# Mutating a nanobody against a Streptomyces anti-sigma factor antagonist

Target, the antagonist or one domain of it: MKSFTVTVEQQPGLTLITVAGELDLQTLPAVEDATVVVPLGGKVLHVELSGVPFMDSSGLNLLLRLRRRMRQEAGHLVVSGLQEQPAGLLRLTGTYELLTAADSVGVTSPVGRRSPSRV

Starting nanobody (VHH): QVQLVESGGGLVQPGGSLRLSCVASGFTLSRYAVNWFRQAPGKEREFVAGVNSSGTLIYYADSVKGRFTVSRDDAKNTVYLQMNSLKPEDTGVYYCKRQDRITFDSLWGQGTQVTVSS

A model of the two together, with the target as the first chain:
């Protein structure tokens, strides 16, 4: 809990949200707040998770809600830096390819994405 | 009834200051991020500043950085926009918006006019 951080960086056409720490029901609100503090429409939302060693189903549900929101707002969600446990959750639930496809399909692609299979 | 009401707008000379208020009624503002937008005649509504529910994330549009300050007073159910060093290009109707962090639904205020003119 204490070791949980979220940062937001705005660039032309891109919002980068970097998360570090365990992503679960108690820490989720900090990430949710970051997604509403700036406008996201018509842009790429990049959620960088290389600092996230653990994610539960609430974290997964957030990523799915963000993907839906970005699609509805004519943007794209990019997820990167999945560690072994978060990637395992995505594979168990059948959402890995849905959440890691960023115009180029690949479960192990190095293009701006970390795959748990690098494990 | 659930609403946001902006106030504090007016006519001011270049270089002047105004403080806008966004007061919530019918709900508790402390659970929501609040954004400020502005709209000049004939232009699209543009983002000005945002603050998250805890007040720990604050962002400004490049055009207002260093001149505007957003703050919240959750005991008063209010968010403020302090506008200093105002320029004619800051002229417009200023809106506050609450966005639900879970559903992403938005609630907008009615707006308050700010006019910066010599």
């Amino acid at each position: 809990m204490k070791s949980f951080t979220v940062t937001v960086e705005q660039q032309p056409g891109l919002t980068l949200i970097t998360v570090a720490g365990e992503l679960d029901l108690q820490t989720l609100p900090a990430v949710e707040d970051a997604t509403v503090v700036v406008p996201l429409g018509g842009k790429v939302l990049h959620v960088e998770l290389s600092g996230v060693p653990f994610m539960d189903s609430s974290g997964l549900n957030l990523l799915l809600r963000l993907r839906r929101r970005m699609r509805q707002e004519a943007g794209h969600l990019v997820v990167s830096g999945l560690q072994e446990q978060p990637a395992g959750l995505l594979r168990l639930t059948g959402t890995y390819e849905l959440l890691t496809a960023a115009d180029s399909v690949g479960v192990t692609s190095p293009v701006g994405r970390r795959s748990p299979s690098r494990v | 009834q659930v609403q946001l009401v902006e106030s504090g707008g007016g006519l001011v000379q270049p270089g002047g200051s105004l403080r806008l208020s966004c007061v919530a009624s019918g709900f508790t503002l402390s659970r929501y991020a609040v954004n400020w937008f502005r709209q000049a005649p004939g232009k699209e509504r543009e983002f000005v500043a945002g603050v998250n529910s805890s007040g720990t994330l604050i962002y400004y549009a490049d055009s207002v950085k260093g001149r505007f300050t957003v703050s919240r007073d959750d005991a008063k159910n209010t968010v403020y926009l302090q506008m200093n060093s105002l320029k004619p290009e800051d002229t417009g109707v200023y809106y506050c918006k609450r966005q639900d962090r879970i559903t992403f639904d938005s609630l907008w205020g009615q707006g308050t006019q700010v006019t910066v003119s010599s």

The site ran from target V8, on a strand, across helical E32–V36 and the V37–P39 loop to R65, L66 and R69. Numbering is sequential along each chain, not by an antibody scheme. All structures and binding outcomes here were predicted, and none was measured. Each step mutated the nanobody incumbent, the best design up to that point.

## CDR2 and the CDR3 contact with target R69

Step 1 was S53→I + L57→H + F104→L. S53 had hydrogen-bonded to target D33, L57 lay against target A34, and F104 covered target V36, R65, L66 and R69. The variant scored far below the incumbent. It had no reliable pose, and any of the three mutations could have been responsible.

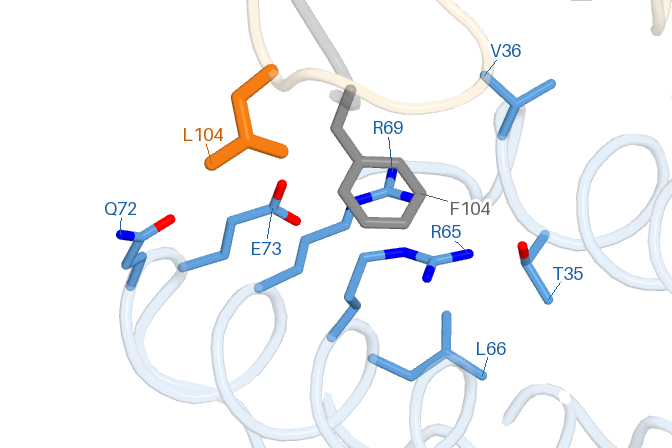
F104→L near target V36, R65, L66 and R69, with the old side chain gray, the new one orange and target residues blue. Here and below, any dashes link polar atoms that lie close in one sampled model; the description keeps to bonds found in a majority of the models.

Step 2 paired N52→S + F104→L, where N52 had rested against target D33 and F104 on the V36/R69 patch. This was predicted to be beneficial and became the incumbent. S52 kept the D33 contact, while L104 retained only R69. The contacts did not explain the gain, but leucine's acceptance shifted suspicion for step 1 toward the CDR2 mutations.

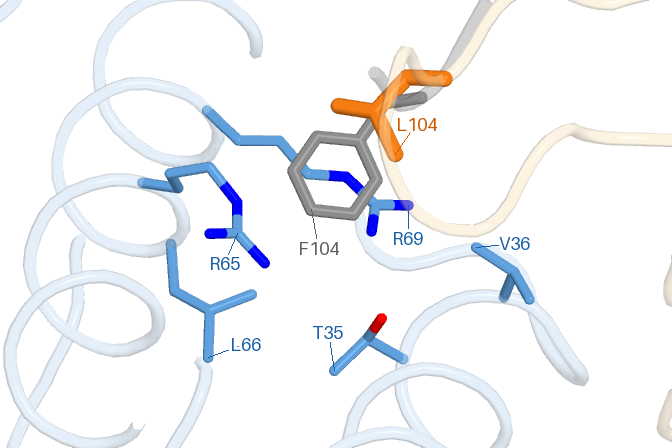
F104→L beside target V36, R65, L66 and R69.

## Around target V36 and V37

In step 3, N35→F + L104→N replaced a CDR1 asparagine that grazed target V36 and V37, and the leucine on target R69. The prediction was strongly deleterious, with no dependable pose. A nonpolar ring may have suited the nearby target backbone less well than an amide, though the change at 104 confounded this.

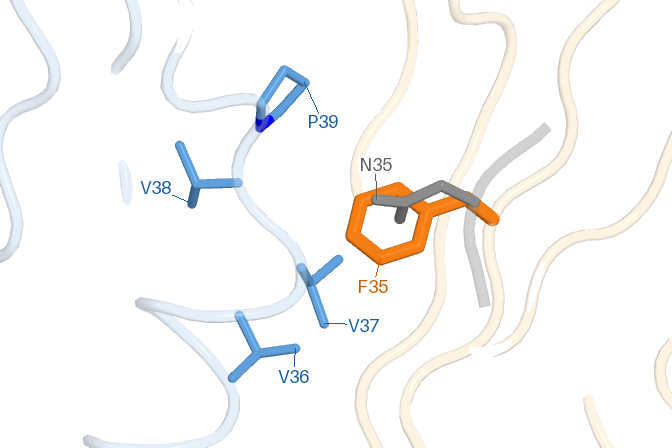
N35→F beside target V36–P39.

Step 4 revisited those two residues and their contacts with N35→M + L104→R. It scored far below the incumbent and could not be placed confidently. Methionine also lacked the amide, and arginine might have been repelled by target R69.

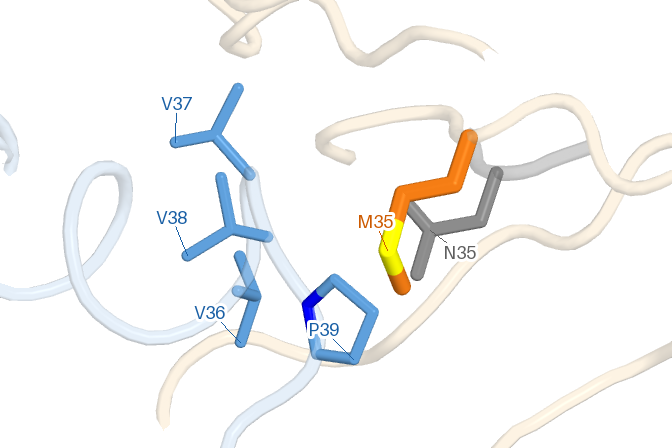
N35→M beside target V36–P39.

Step 5, G50→T + D100→S, altered residues that only brushed target V37 and V36, respectively. The pair was predicted to be highly deleterious, and the pose became uncertain. Glycine has no side chain, so threonine may have crowded position 50.

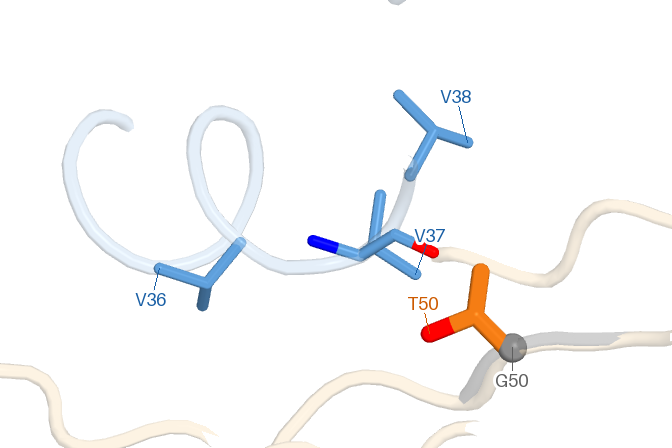
G50→T overlaid on the incumbent's pose, near target V36–V38.

Step 6 introduced Q99→I + I102→V in CDR3. Q99 had sat on target V36, while I102 by then scarcely reached target E32. The variant scored above the incumbent and replaced it. I99 stayed on V36, and V102 remained marginal. Nanobody Y59 moved its hydrogen bond from the backbone of target V8 to that of Q10, and nanobody R101 lost contact with V36. Isoleucine plausibly matched the hydrophobic valine better than glutamine had, although neither mutation was tested alone.

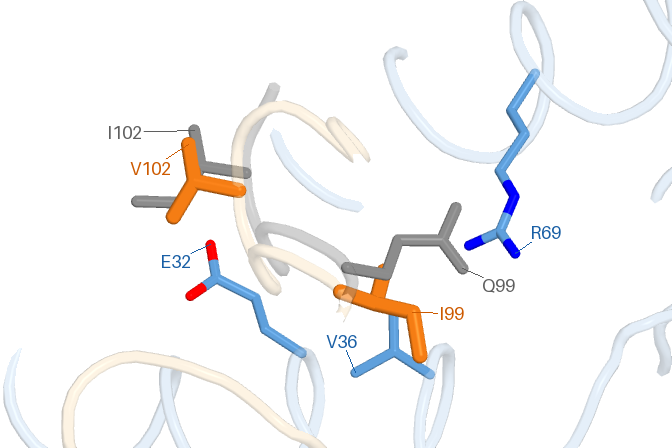
Q99→I + I102→V with target E32, V36 and R69.

## The target's strand and acidic helix face

Step 7 was Y59→M + R101→Y. Y59 had lain across target V8, E9, Q10 and V38, bonded to the Q10 backbone. R101 had contacted target P29, E32 and D33, with a salt bridge to E32. The combination was predicted to be strongly deleterious. M59 touched V8, V37 and V38, Y101 hydrogen-bonded to and leaned on E32, and nanobody S53 gained a backbone hydrogen bond to D33. Losing the positive charge facing two acids was a likely cost, perhaps compounded by losing the ring at 59.

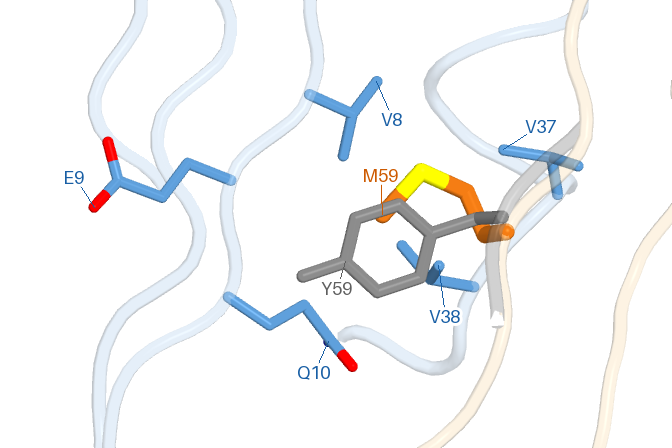
Y59→M beside target V8–Q10, V37 and V38.

Step 8 combined R31→D + L57→M + D100→S. R31 had no stable target contact, L57 touched target A34 and V37, and D100 grazed target V36. Predicted to be beneficial, all three were carried forward. M57 kept leucine's contacts and added V6 and V8, while D31 and S100 stayed peripheral. Nanobody R101 traded packing against D33 for a salt bridge with it, and hydrogen bonds from nanobody N35 to the V37 backbone and S53 to D33 disappeared. Methionine's flexible reach into the valine cluster was a plausible contributor. The tolerance of S100 also pointed to G50→T as the problem in step 5.

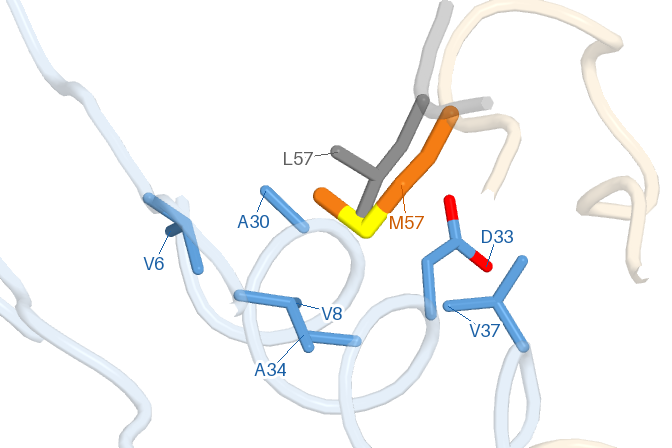
L57→M among target V6, V8, A30, D33, A34 and V37.

Step 9, S52→D + S53→N, changed two serines facing target D33, the first in contact and the second just within reach. The result scored far below the incumbent, without a credible pose. Repulsion between the new aspartate and D33 was a reasonable suspect.

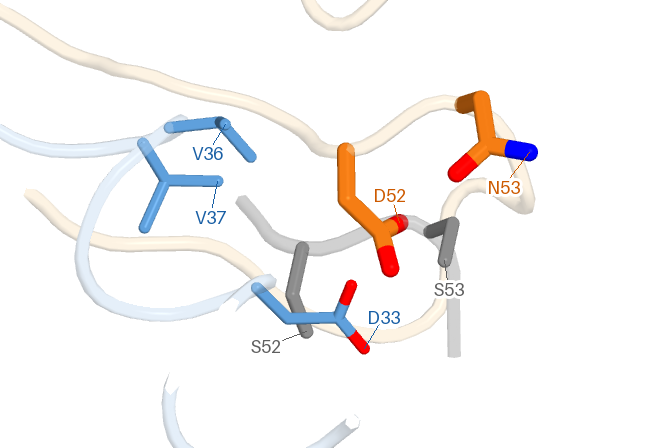
S52→D + S53→N near target D33, V36 and V37.

Step 10 tried S54→G + Y59→H. S54 skimmed target D33, and Y59 still spanned target V8–Q10 and V38. The predicted effect was neutral, so the incumbent stayed. G54 made no lasting contact, H59 touched V8, V37 and V38, and nanobody R101 regained packing on D33. The Q10 hydrogen bond thus appeared dispensable. Because H59 touched the same residues as M59, step 7's penalty probably came from losing R101 or the aromatic ring.

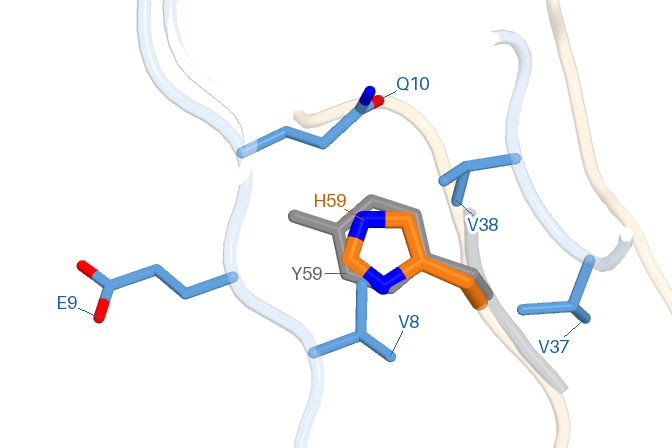
Y59→H beside target V8–Q10, V37 and V38.

## The rim near target D33

In step 11, S54→H + S106→T replaced the serine skimming target D33 and a CDR3 serine with no steady contact. The score was essentially unchanged. Neither new residue engaged the target, probably explaining the indifference, although nanobody N35 recovered its bond to the V37 backbone.

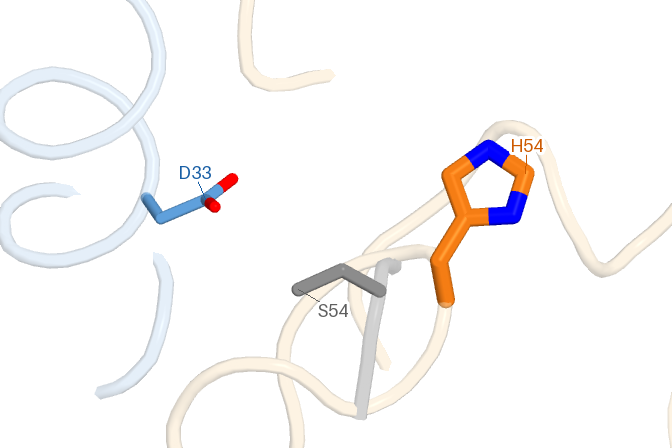
S54→H near target D33.

Step 12, S54→H + T56→S, again replaced the serine near target D33, along with a threonine that had no persistent contact. It too was predicted to be neutral and was not kept. H54 stayed clear, S56 brushed D33, and nanobody S53 hydrogen-bonded to D33 again. These rim positions seemed to contribute little.

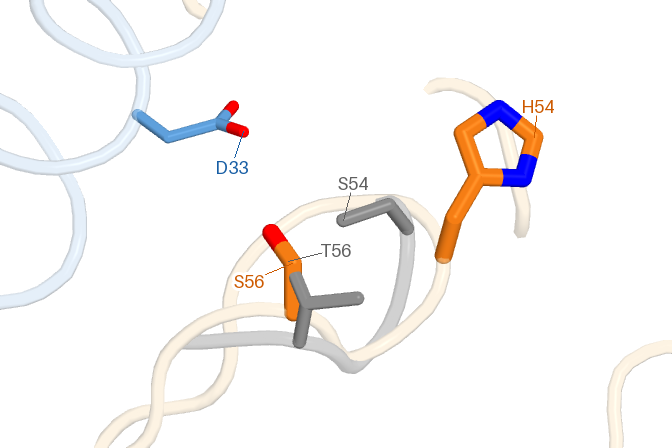
T56→S + S54→H near target D33.

## The valine-rich center

Step 13 made V51→F + Y59→K + I99→L. V51 had grazed target V37, Y59 covered the target strand and V38, and I99 sat on target V36. The variant scored far below the incumbent, and no trustworthy pose emerged. Lysine may have fitted poorly among the valines, or phenylalanine may have distorted CDR2.

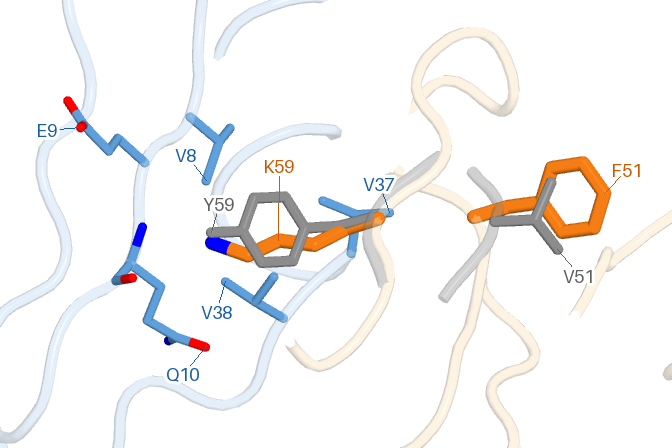
Y59→K + V51→F superimposed on the incumbent's pose, with target V8–Q10, V37 and V38.

Step 14 was S53→R + M57→W + I99→Y. S53 lay at the edge of target D33, M57 filled the space between target V6, V8, A34 and V37, and I99 met target V36. The set was predicted to be severely deleterious, leaving the pose unresolved. Three larger side chains could have overfilled the interface.

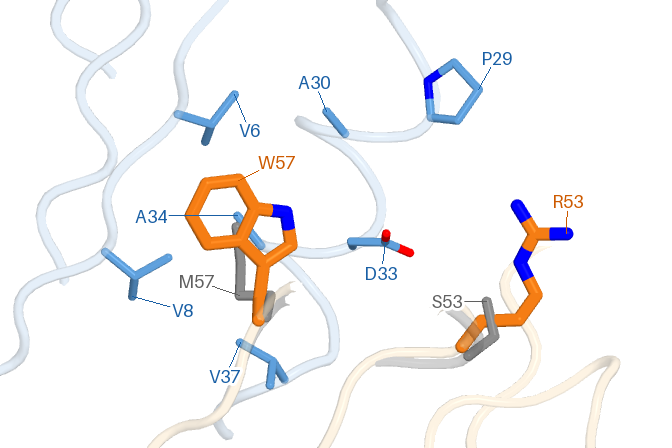
M57→W + S53→R laid over the incumbent's pose, near target V6, V8, D33, A34 and V37.

Step 15, Y59→R + I99→V, replaced the tyrosine on the target strand and the isoleucine on target V36. It scored well below the incumbent, again with no convincing pose. As in step 13, a large drop accompanied a positive charge in place of the ring, but both steps also changed position 99, so the causes could not be separated.

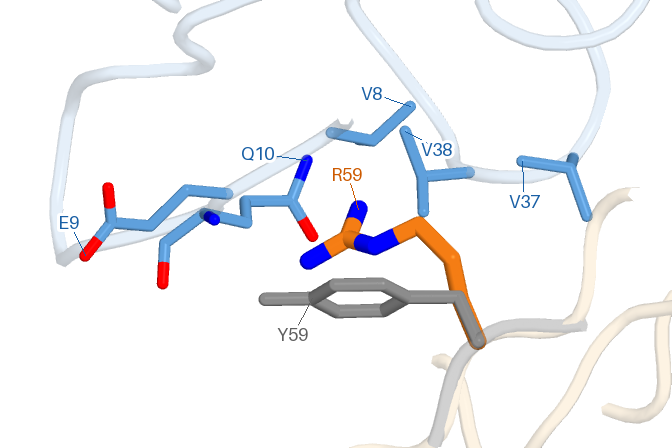
Y59→R overlaid on the incumbent's pose, beside target V8–Q10, V37 and V38.

Step 16 tested N35→Q + L104→G. N35 now hydrogen-bonded to the backbone of target V36, and L104 rested on target R69. The pair was predicted to be neutral, and the incumbent stood. Q35 bonded to the V36 and V38 backbones and contacted V37–P39, while G104 only grazed R69 and E73. Nanobody M57 gained contact with D33, V102 gained a backbone hydrogen bond to R65, and R101 left P29. Unlike phenylalanine and methionine, glutamine preserved the amide, which may explain its tolerance. Either leucine at 104 mattered little or the new contacts offset its loss.

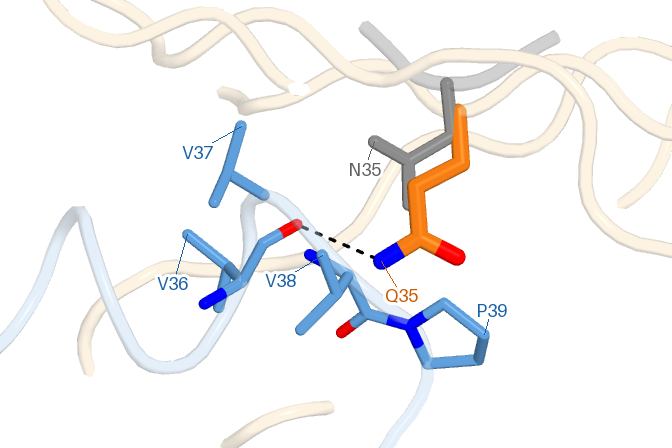
N35→Q beside target V36–P39.

## The interface as a whole

The best design was the step 8 incumbent, carrying R31→D + N52→S + L57→M + Q99→I + D100→S + I102→V + F104→L. It scored far above the start, with a confidently predicted interface.

Final nanobody: QVQLVESGGGLVQPGGSLRLSCVASGFTLSDYAVNWFRQAPGKEREFVAGVSSSGTMIYYADSVKGRFTVSRDDAKNTVYLQMNSLKPEDTGVYYCKRISRVTLDSLWGQGTQVTVSS

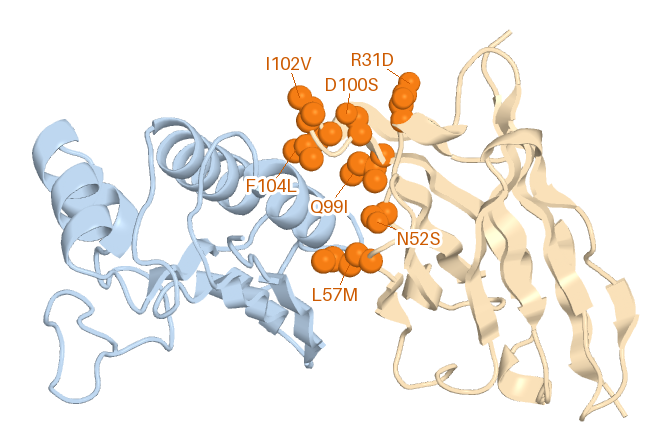
The final complex, with the target pale blue, the nanobody pale orange and side chains differing from the start as orange spheres.

The predictions favored hydrophobic cover for the target's valines: nanobody A33 and I99 on V36, framework F47 on V38 and P39, and M57 among V6, V8, A34 and V37. They also favored a ring, tyrosine or histidine, at nanobody position 59, an amide at 35 for the target backbone, and R101 against target E32 and D33, with a small neutral serine at 52. Nanobody positions 54, 56 and 106 tolerated the changes tried, and leucine at 104 was acceptable beside target R69.

Because mutations came in groups, the cautions remained inferences. The predictions argued against an acid facing target D33, removal of R101's charge, a positive charge at nanobody position 59 or 104, nonpolar residues at 35, and added bulk at 50, 51, 53, 57 or 99.